The target is a bacterial phosphohistidine phosphatase.

Target sequence: MSSTTKTVLILRHAKSSWDTPSISDKDRPLNSRGQRDAPKVGQLLIEEQLVPDLILTSSAKRARQTANLVVGSSQYAHGITEVSQFYLAQPLAYMSYLSDLPDHYSRVMVIGHNPGLELLIDELTGCHETMPTAALAQVCLPIDNWPEILSLNNKNRGQLIRLWRPKETFIQ

Starting binder sequence: NKEKEKLIKELKEQFVKEREKDDDRLFYVLKQMGKIKPEGINPDKVDEVFKKMSEKELKELLKYLKEFLKRR

A model of the two together, with the target as the first chain:
């Protein structure tokens, strides 16, 4: 029997604001551009038939706000899961969390921060790509079960299917 | 001490450049080095974090940041 695949959608939080003095980095909100771009990601998910069955977001405010705006424009019908381990996380934090998911999840979105997300794409696929804010990557993993994500190697590496960057995708 | 102040100045200049891209690179590296508490870091007070770091740690931080820039 051939294996099924899993999809990981990797989304970098939308553009944040540096305008509020004296707040923690974790509490920085989206700016107006980020508020405009995030809903466009949700619309893109519908257009590409990529609405996930699970959204996992960094607990940083800019990531949570991105997740909420994506949900509002994407017809995603579930709650958003906040994962504190994703704040400024390295690839292993994402992969370890994903490795514990129930196997019925087949298309999972992670929302996080650079450089960890760019390094995650590299770790999963071997591709060296830049991810501006609100960039969305579609990664296909040749795995049947989520724990297998920790055993990827040169012989069964994931594949970067598409990378949408706002300036190229969201013309306006 | 003079060398430390030079390193801190260079790191502050790098931080300004990173903010223009909304890039978390400085804070990512600080977190990996164990320099960010669970409650976070106030960007306006990053100098206080640098001042508590050794010259060796500051050199290491700057090295990591330069390596990420080269990939861009």
């Amino acid at each position: 029997m051939s294996s099924t695949t899993k999809t990981v959608l990797i989304l970098r939080h939308a553009k944040s604001s540096w305008d509020t003095p004296s707040i923690s980095d974790k509490d920085r909100p989206l700016n107006s551009r980020g508020q405009r771009d995030a809903p466009k990601v949700g619309q893109l998910l519908i257009e590409e038939q990529l609405v996930p069955d699970l959204i996992l977001t960094s607990s940083a405010k800019r990531a949570r706000q991105t997740a909420n705006l994506v949900v509002g424009s994407s017809q995603y019908a579930h709650g958003i899961t906040e994962v504190s381990q994703f704040y400024l996380a390295q690839p292993l934090a994402y992969m370890s969390y994903l490795s514990d998911l129930p196997d019925h999840y087949s298309r999972v979105m992670v929302i996080g921060h650079n450089p960890g997300l760019e390094l995650l794409i590299d770790e999963l696929t071997g591709c060296h790509e830049t991810m501006p804010t609100a960039a969305l990557a579609q990664v296909c993993l040749p795995i049947d079960n989520w724990p297998e994500i920790l055993s990827l190697n040169n012989k069964n590496r994931g594949q970067l299917i598409r990378l949408w960057r706002p300036k190229e995708t969201f013309i306006q | 001490n003079k060398e430390k102040e030079k390193l801190i100045k260079e790191l502050k200049e790098q931080f300004v450049k990173e903010r223009e891209k909304d890039d978390d690179r400085l804070f990512y590296v600080l977190k990996q080095m164990g320099k960010i508490k669970p409650e976070g870091i106030n960007p306006d007070k990053v100098d206080e974090v640098f001042k508590k770091m050794s010259e060796k740690e500051l050199k290491e931080l700057l090295k990591y940041l330069k390596e990420f820039l080269k990939r861009r």

Every structure and every effect on binding described here is computed rather than measured.

## Step 1: Positions 23, 27 and 41

The first changes to the binder are D23→L, F27→E and I41→L. D23 only grazes target R12 and N114, F27 rests against target D25, and I41 makes a backbone hydrogen bond with that same aspartate.

Versus the starting design, this variant is predicted to bind far worse. It has no reliable pose, so any explanation is tentative, but a glutamate beside target D25 may be repelled. The starting sequence remains the working design.

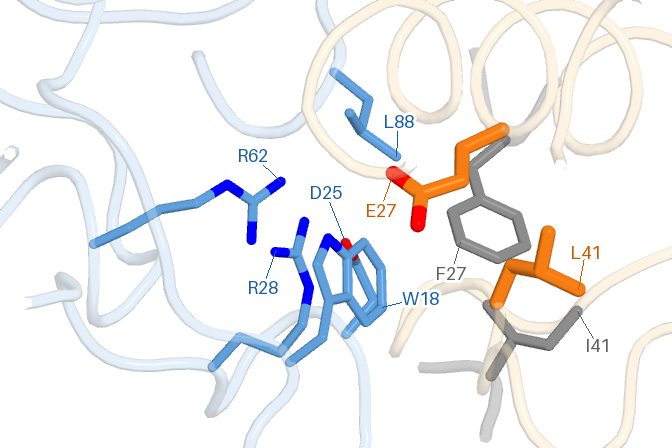
F27→E and I41→L near target W18, D25, R28, R62 and L88, with old side chains in gray, new ones in orange and target residues in blue. Only one of the repeated predictions is pictured each time, with dashes for its possible hydrogen bonds; some don't hold up in repeat predictions, and the text doesn't count them.

## Step 2: Positions 24, 28 and 72

Next come D24→H, Y28→M and R72→Y. D24 forms salt bridges with target R28 and R62 and hydrogen bonds with target H13 and H113. Y28 lies against target L88, Q90 and P115, and R72 pairs with target E118.

The result is a large predicted regression from the working design. H24 still hydrogen-bonds in the pocket, but the salt bridges at 24 and 72 vanish, and M28 leaves target L88. A pocket lined with arginines probably prefers a negative charge.

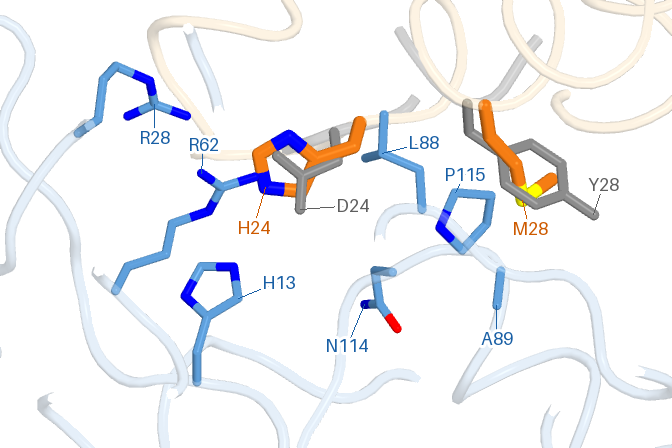
D24→H and Y28→M near target H13, R28, R62, L88 and P115.

## Step 3: Positions 23, 42 and 44

This step combines D23→E, N42→S and D44→E. D23 has little contact, N42 touches target S22, and D44 hydrogen-bonds to that serine's backbone.

On this prediction, the changes would make binding stronger, and they enter the working design. E23 forms a salt bridge with target R12, plausibly thanks to its extra methylene. S42 touches target S22 and I23, while E44 lies against target P21 and S22 and bonds to P21 backbone to backbone. Either region could supply the gain.

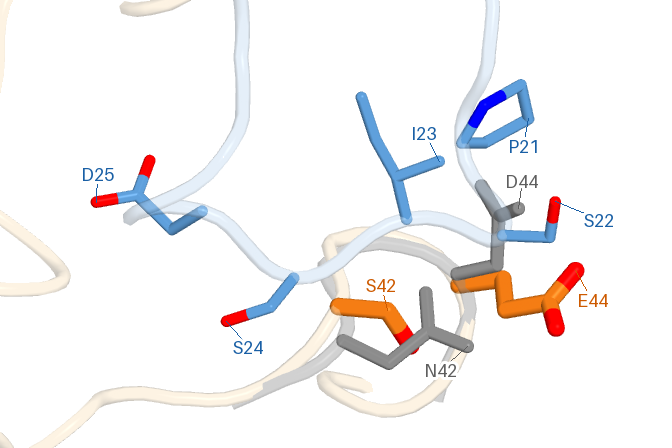
N42→S and D44→E beside target P21 through D25.

## Step 4: Positions 19, 22 and 44

In R19→H, D22→Y and E44→D, two changes fall near target W18. R19 leans on that ring, and D22 hydrogen-bonds to it and to target R12 and S16 while pairing with target R28. E44 holds target P21 and S22.

The combination is computed to be highly unfavorable and is dropped. H19 and D44 keep their contacts, but Y22 makes no lasting ones. Replacing a small, well-connected acid with a bulky ring is the likeliest cost.

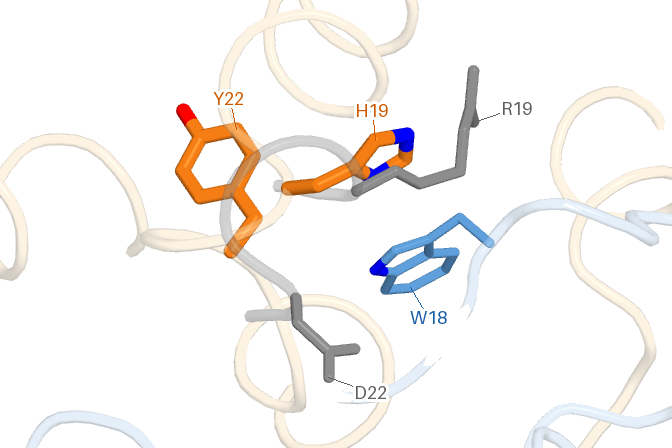
D22→Y and R19→H near target W18, with the old binder laid onto the new pose.

## Step 5: Positions 19, 23 and 40

Here R19→H joins E23→M and G40→Y. R19 contacts target W18, E23 pairs with target R12, and G40 skims target S24 and Y87.

Compared with the working design, predicted binding is much worse. M23 settles against target W18 but cannot form a salt bridge, binder F15 and H19 lose that ring, and Y40 adds little. The missing charge may matter, as may the loss of a flexible loop glycine.

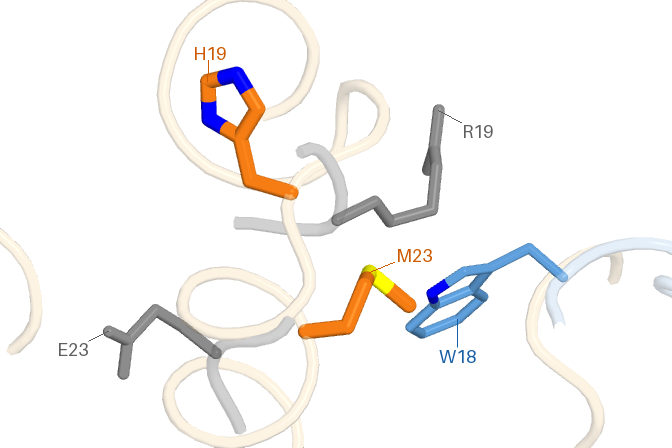
E23→M and R19→H near target W18, with the old binder laid onto the new pose.

## Step 6: Positions 19, 21 and 22

The changes are R19→K, K21→Y and D22→Y. R19 rests on target W18, K21 brushes target R12 and K15, and D22 carries its polar network around target S16 and R28.

The prediction marks a regression from the working design. K19 adds backbone hydrogen bonds to target K15 and W18, but Y21 finds no partner and Y22 keeps only its backbone bond to target R12. Binder E23 moves over to target K15 and S16, apparently without making up for the lost acid.

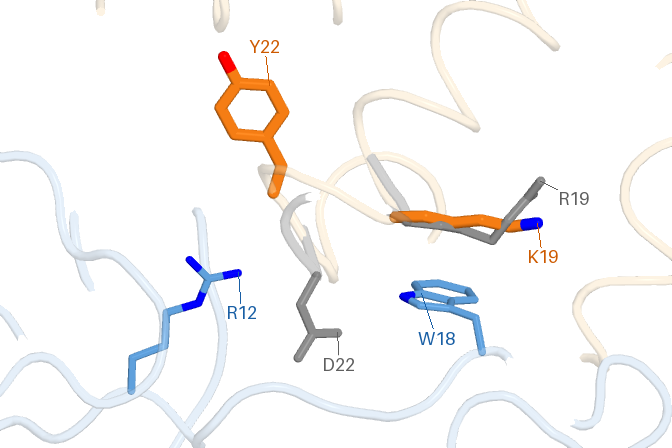
D22→Y and R19→K near target R12 and W18, with the old binder laid onto the new pose.

## Step 7: Positions 20, 31 and 44

This step tries E20→Y, K31→V and E44→L. E20 is at the edge of target K15, and E44 sits against target P21 and S22. K31 lies along target L88 and hydrogen-bonds to the backbone of target Y87.

By this prediction, binding would be much weaker, so none is kept. Y20 gains contact with target K15 and W18, and L44 preserves the old contacts. V31 hardly reaches target L88 and has no side-chain donor, which suggests that lysine's length and amine are both useful.

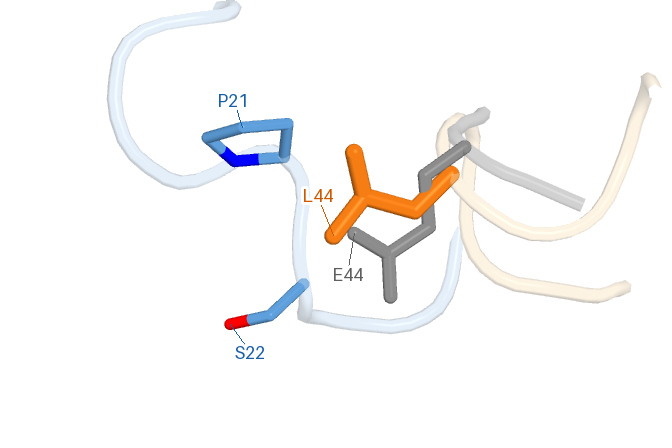
E44→L beside target P21 and S22.

## Step 8: Positions 41, 44 and 71

Now I41→H, E44→Q and R71→Q are applied. I41 and E44 make backbone bonds with target D25 and P21 respectively, and R71 forms a salt bridge with target D122.

The modelled effect is unfavorable, and the working design stands. Both backbone bonds survive, but Q71 loses the target and binder D22 releases target R12 and S16. These losses may contribute, though no single change is isolated.

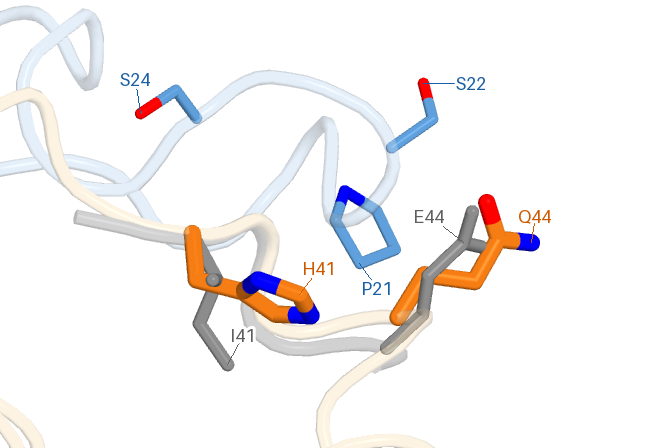
E44→Q and I41→H near target P21, S22 and S24.

## Step 9: Positions 24, 39 and 40

D24→N comes with E39→S and G40→A. D24 pairs with target R28 and R62 and hydrogen-bonds to target H13. E39 and G40 only graze the target around S24 and Y87.

This variant is expected to bind worse than the working design. N24 is left with faint contacts, and S39 and A40 offer almost nothing. Asparagine has nearly the shape of aspartate without its charge, so, as in step 2, the pocket seems to want an anion.

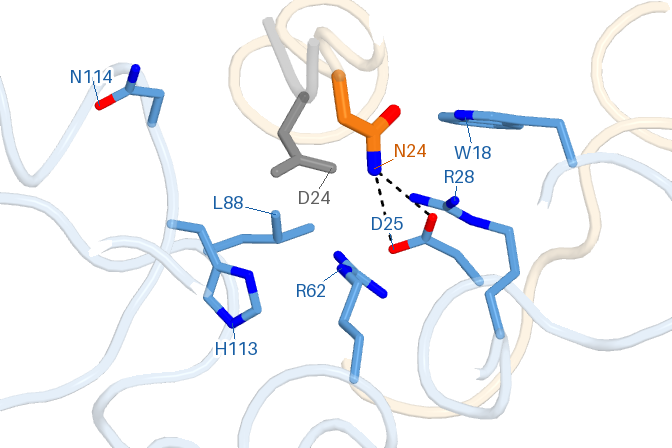
D24→N among target D25, R28, R62, L88 and H113.

## Step 10: Positions 18, 19 and 32

The next set is E18→L, R19→Q and Q32→H. E18 makes no lasting contact, R19 leans on target W18, and Q32 touches and hydrogen-bonds to target Q90.

The set is a predicted improvement and joins the working design. L18 stays clear of the target, Q19 adds backbone bonds to target K15 and W18, and H32 bonds to the backbone of target L88. Binder D22 now forms a salt bridge with target R12, leaving target S16 to binder E23, which also pairs with target K15. Removing an arginine near this positive patch may help, but the credit cannot be divided.

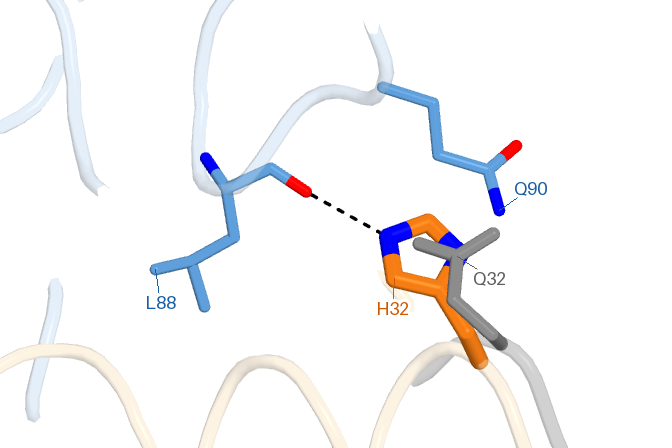
Q32→H beside target L88 and Q90.

## Step 11: Positions 15, 28 and 44

This step makes F15→L, Y28→Q and E44→D. F15 rests on target W18, Y28 covers target L88, Q90 and P115, and E44 holds target P21 and S22.

As modelled, these changes would weaken binding greatly, and they are discarded. No trustworthy pose emerges, so contacts cannot explain the result. Removing two aromatic rings plausibly costs too much nonpolar packing.

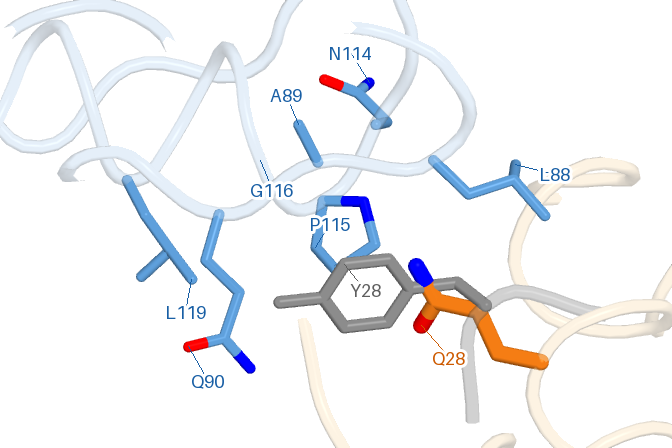
Y28→Q near target L88, A89, Q90, P115 and L119.

## Step 12: Positions 19, 32 and 44

The changes are Q19→W, H32→D and E44→V. Q19 bonds through its backbone to target K15 and W18, H32 bonds to the backbone of target L88, and E44 contacts target P21 and S22.

The computed outcome is strongly unfavorable. V44 keeps its contacts, but W19 merely leans on target W18, and D32 bonds only to target Q90. A charged aspartate cannot donate to a backbone carbonyl as histidine can, which may explain part of the loss.

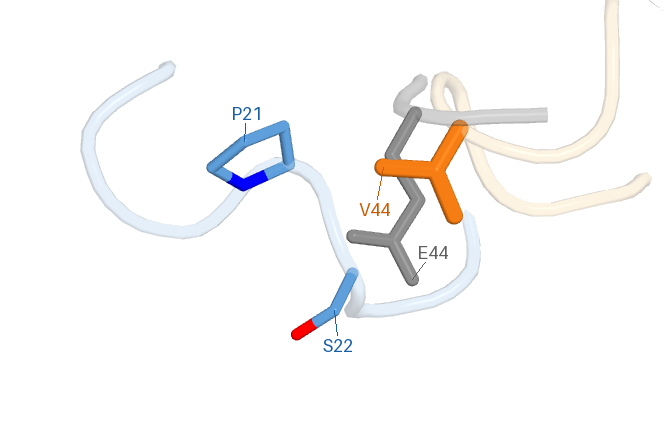
E44→V beside target P21 and S22.

## Step 13: Positions 23, 39 and 44

Here the changes are E23→Q, E39→G and E44→I. E23 now pairs with target K15 and R28, hydrogen-bonds to target S16 and touches target H13, W18 and T133. E39 is peripheral, and E44 lies against target P21 and S22.

Next to the working design, the variant is predicted to bind far worse. Q23 hydrogen-bonds to target S16 and W18 but loses the salt bridges. Since I44 keeps its contacts and G39 gains a backbone bond to target S24, the missing charge at 23 is the leading suspect.

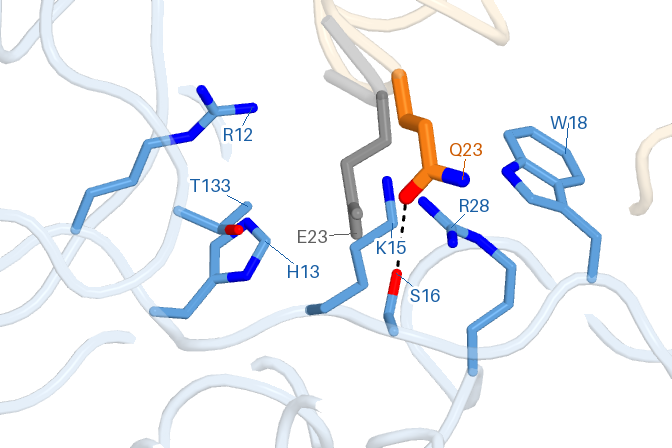
E23→Q among target R12, H13, K15, S16, W18, R28 and T133.

## Step 14: Positions 32, 39 and 44

H32→F is combined with E39→R and E44→P. H32 contacts target L88 and Q90, E39 skims target S24, K26 and Y87, and E44 makes its backbone bond with target P21.

This is a large computed regression from the working design. F32 loses the bond to target L88, R39 only brushes target K26, and P44 loses contact, while binder I41 releases target D25. Proline has no backbone NH to donate, which probably helps unseat this segment.

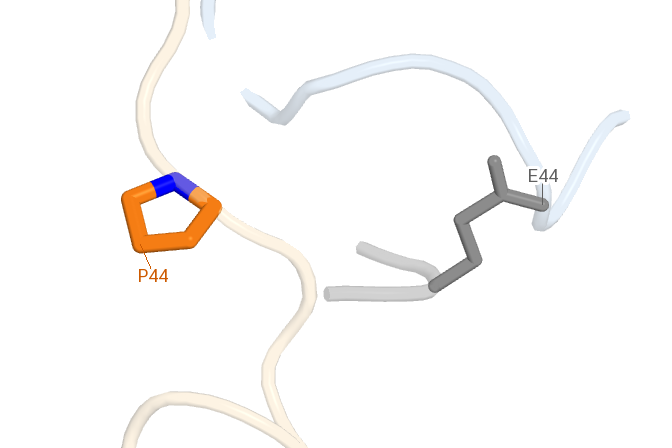
E44→P, with the old binder laid onto the new pose and no target residue close enough to draw.

## Step 15: Positions 25, 27 and 44

This step introduces R25→M, F27→Y and E44→M. R25 rests on target P115, F27 on target W18 and D25, and E44 on target P21 and S22.

On this prediction, binding would be weaker, so the working design stays. All three replacements keep the same partners. Binder D22 comes close to the like-charged target E118, but otherwise the contacts do not explain the decline.

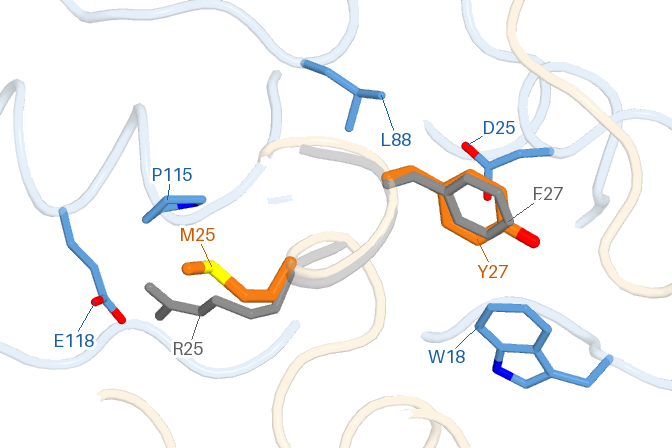
F27→Y and R25→M near target W18, D25, L88, P115 and E118.

## Step 16: Positions 15, 39 and 43

Next are F15→A, E39→K and P43→A. F15 and P43 both touch target W18, P43 also meets target P21, and E39 has only slight contact.

The trio is predicted to be unfavorable and is set aside. K39 and A43 gain backbone bonds to target S24 and P21 respectively, but A15 no longer reaches target W18, and binder Q19 and E20 lose their backbone bonds. The phenyl ring may help hold the first helix against the target.

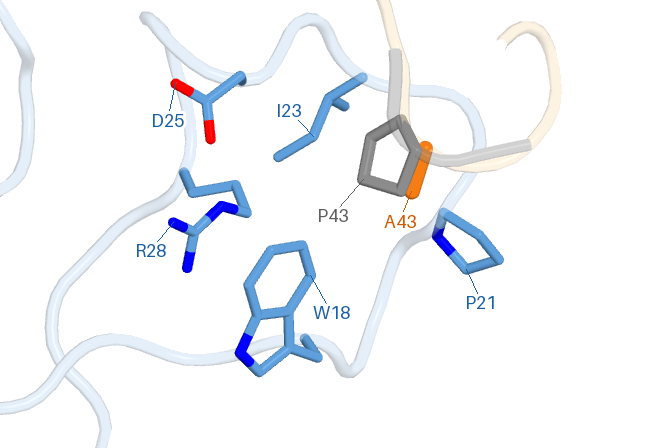
P43→A near target W18, P21, I23, D25 and R28.

## Step 17: Positions 28, 32 and 43

The changes are Y28→W, H32→Q and P43→A. Y28 covers target L88, Q90 and P115, H32 contacts target L88 and Q90, and P43 touches target W18 and P21.

Versus the working design, predicted binding is about equal, and the changes are not adopted. W28 extends to target L119 and bonds to the backbone of target L88 and A89. Q32 and A43 keep the old contacts and add hydrogen bonds, while binder D24 trades target R12 for R28. The site appears to accommodate a larger ring, though the added contacts bring no net gain.

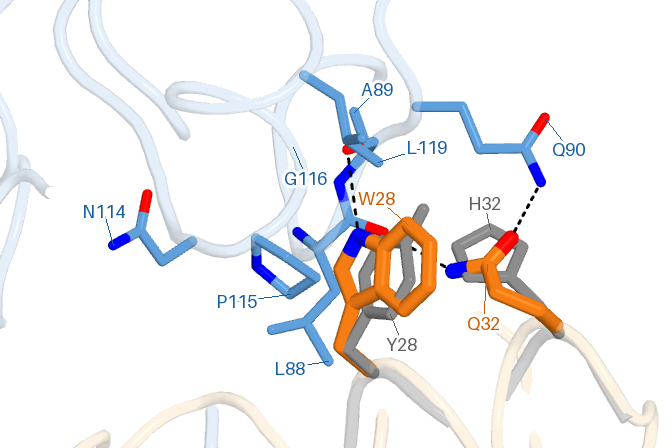
Y28→W and H32→Q near target L88, A89, Q90, P115 and L119.

## Step 18: Positions 28, 44 and 65

This step applies Y28→M, E44→D and L65→F. Y28 lies on target L88, Q90 and P115, E44 holds target P21 and S22, and L65 has no lasting target contact.

The model indicates a regression from the working design. M28 covers the same patch plus target A89, D44 keeps its contacts, and F65 makes none. Binder H32 loses its bond to target L88. A flexible methionine may support this region less well than a flat ring.

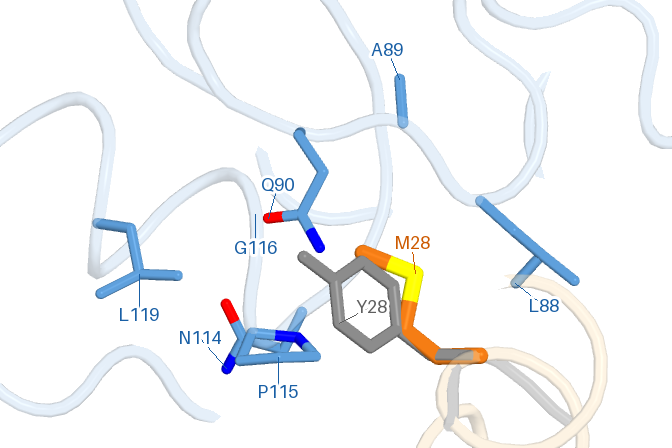
Y28→M near target L88, A89, Q90 and P115.

## What the target wants

The best design comes from step 10 and carries E18→L, R19→Q, D23→E, Q32→H, N42→S and D44→E. It is predicted to bind better than the start, with a confidently modelled interface.

Final binder sequence: NKEKEKLIKELKEQFVKLQEKDEDRLFYVLKHMGKIKPEGISPEKVDEVFKKMSEKELKELLKYLKEFLKRR

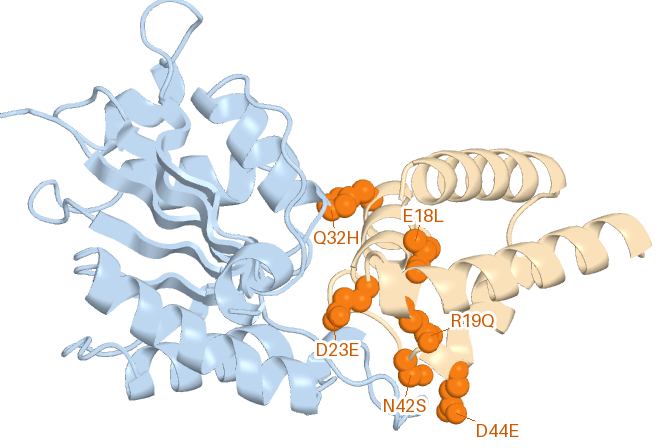
The whole final complex, with the target pale blue, the binder pale orange and side chains that differ from the start as orange spheres.

The predictions favor an acidic cluster, binder D22, E23 and D24, facing target R12, K15, R28 and R62 and the histidines H13 and H113. Every variant that removes one of these charges fares worse, even with a similarly shaped amide, although each also carries other changes.

Around that cluster, they favor aromatic rings: binder F15 and F27 against target W18, and tyrosine or tryptophan at 28 over target L88, Q90 and P115. Binder K31 and a histidine or glutamine at 32 supply hydrogen bonds to the backbone of target Y87 and L88. Glutamine suits binder position 19, and binder R72 pairs with target E118.

Binder residues 41 to 44 hold target P21 to D25, partly through backbone bonds. Many side chains at 44 preserve these contacts, but no variant replacing E44 improves the prediction. On this evidence, avoid proline at 44, neutral residues at 22 to 24, loss of the aromatic rings, and side chains at 31 and 32 that cannot donate a hydrogen bond.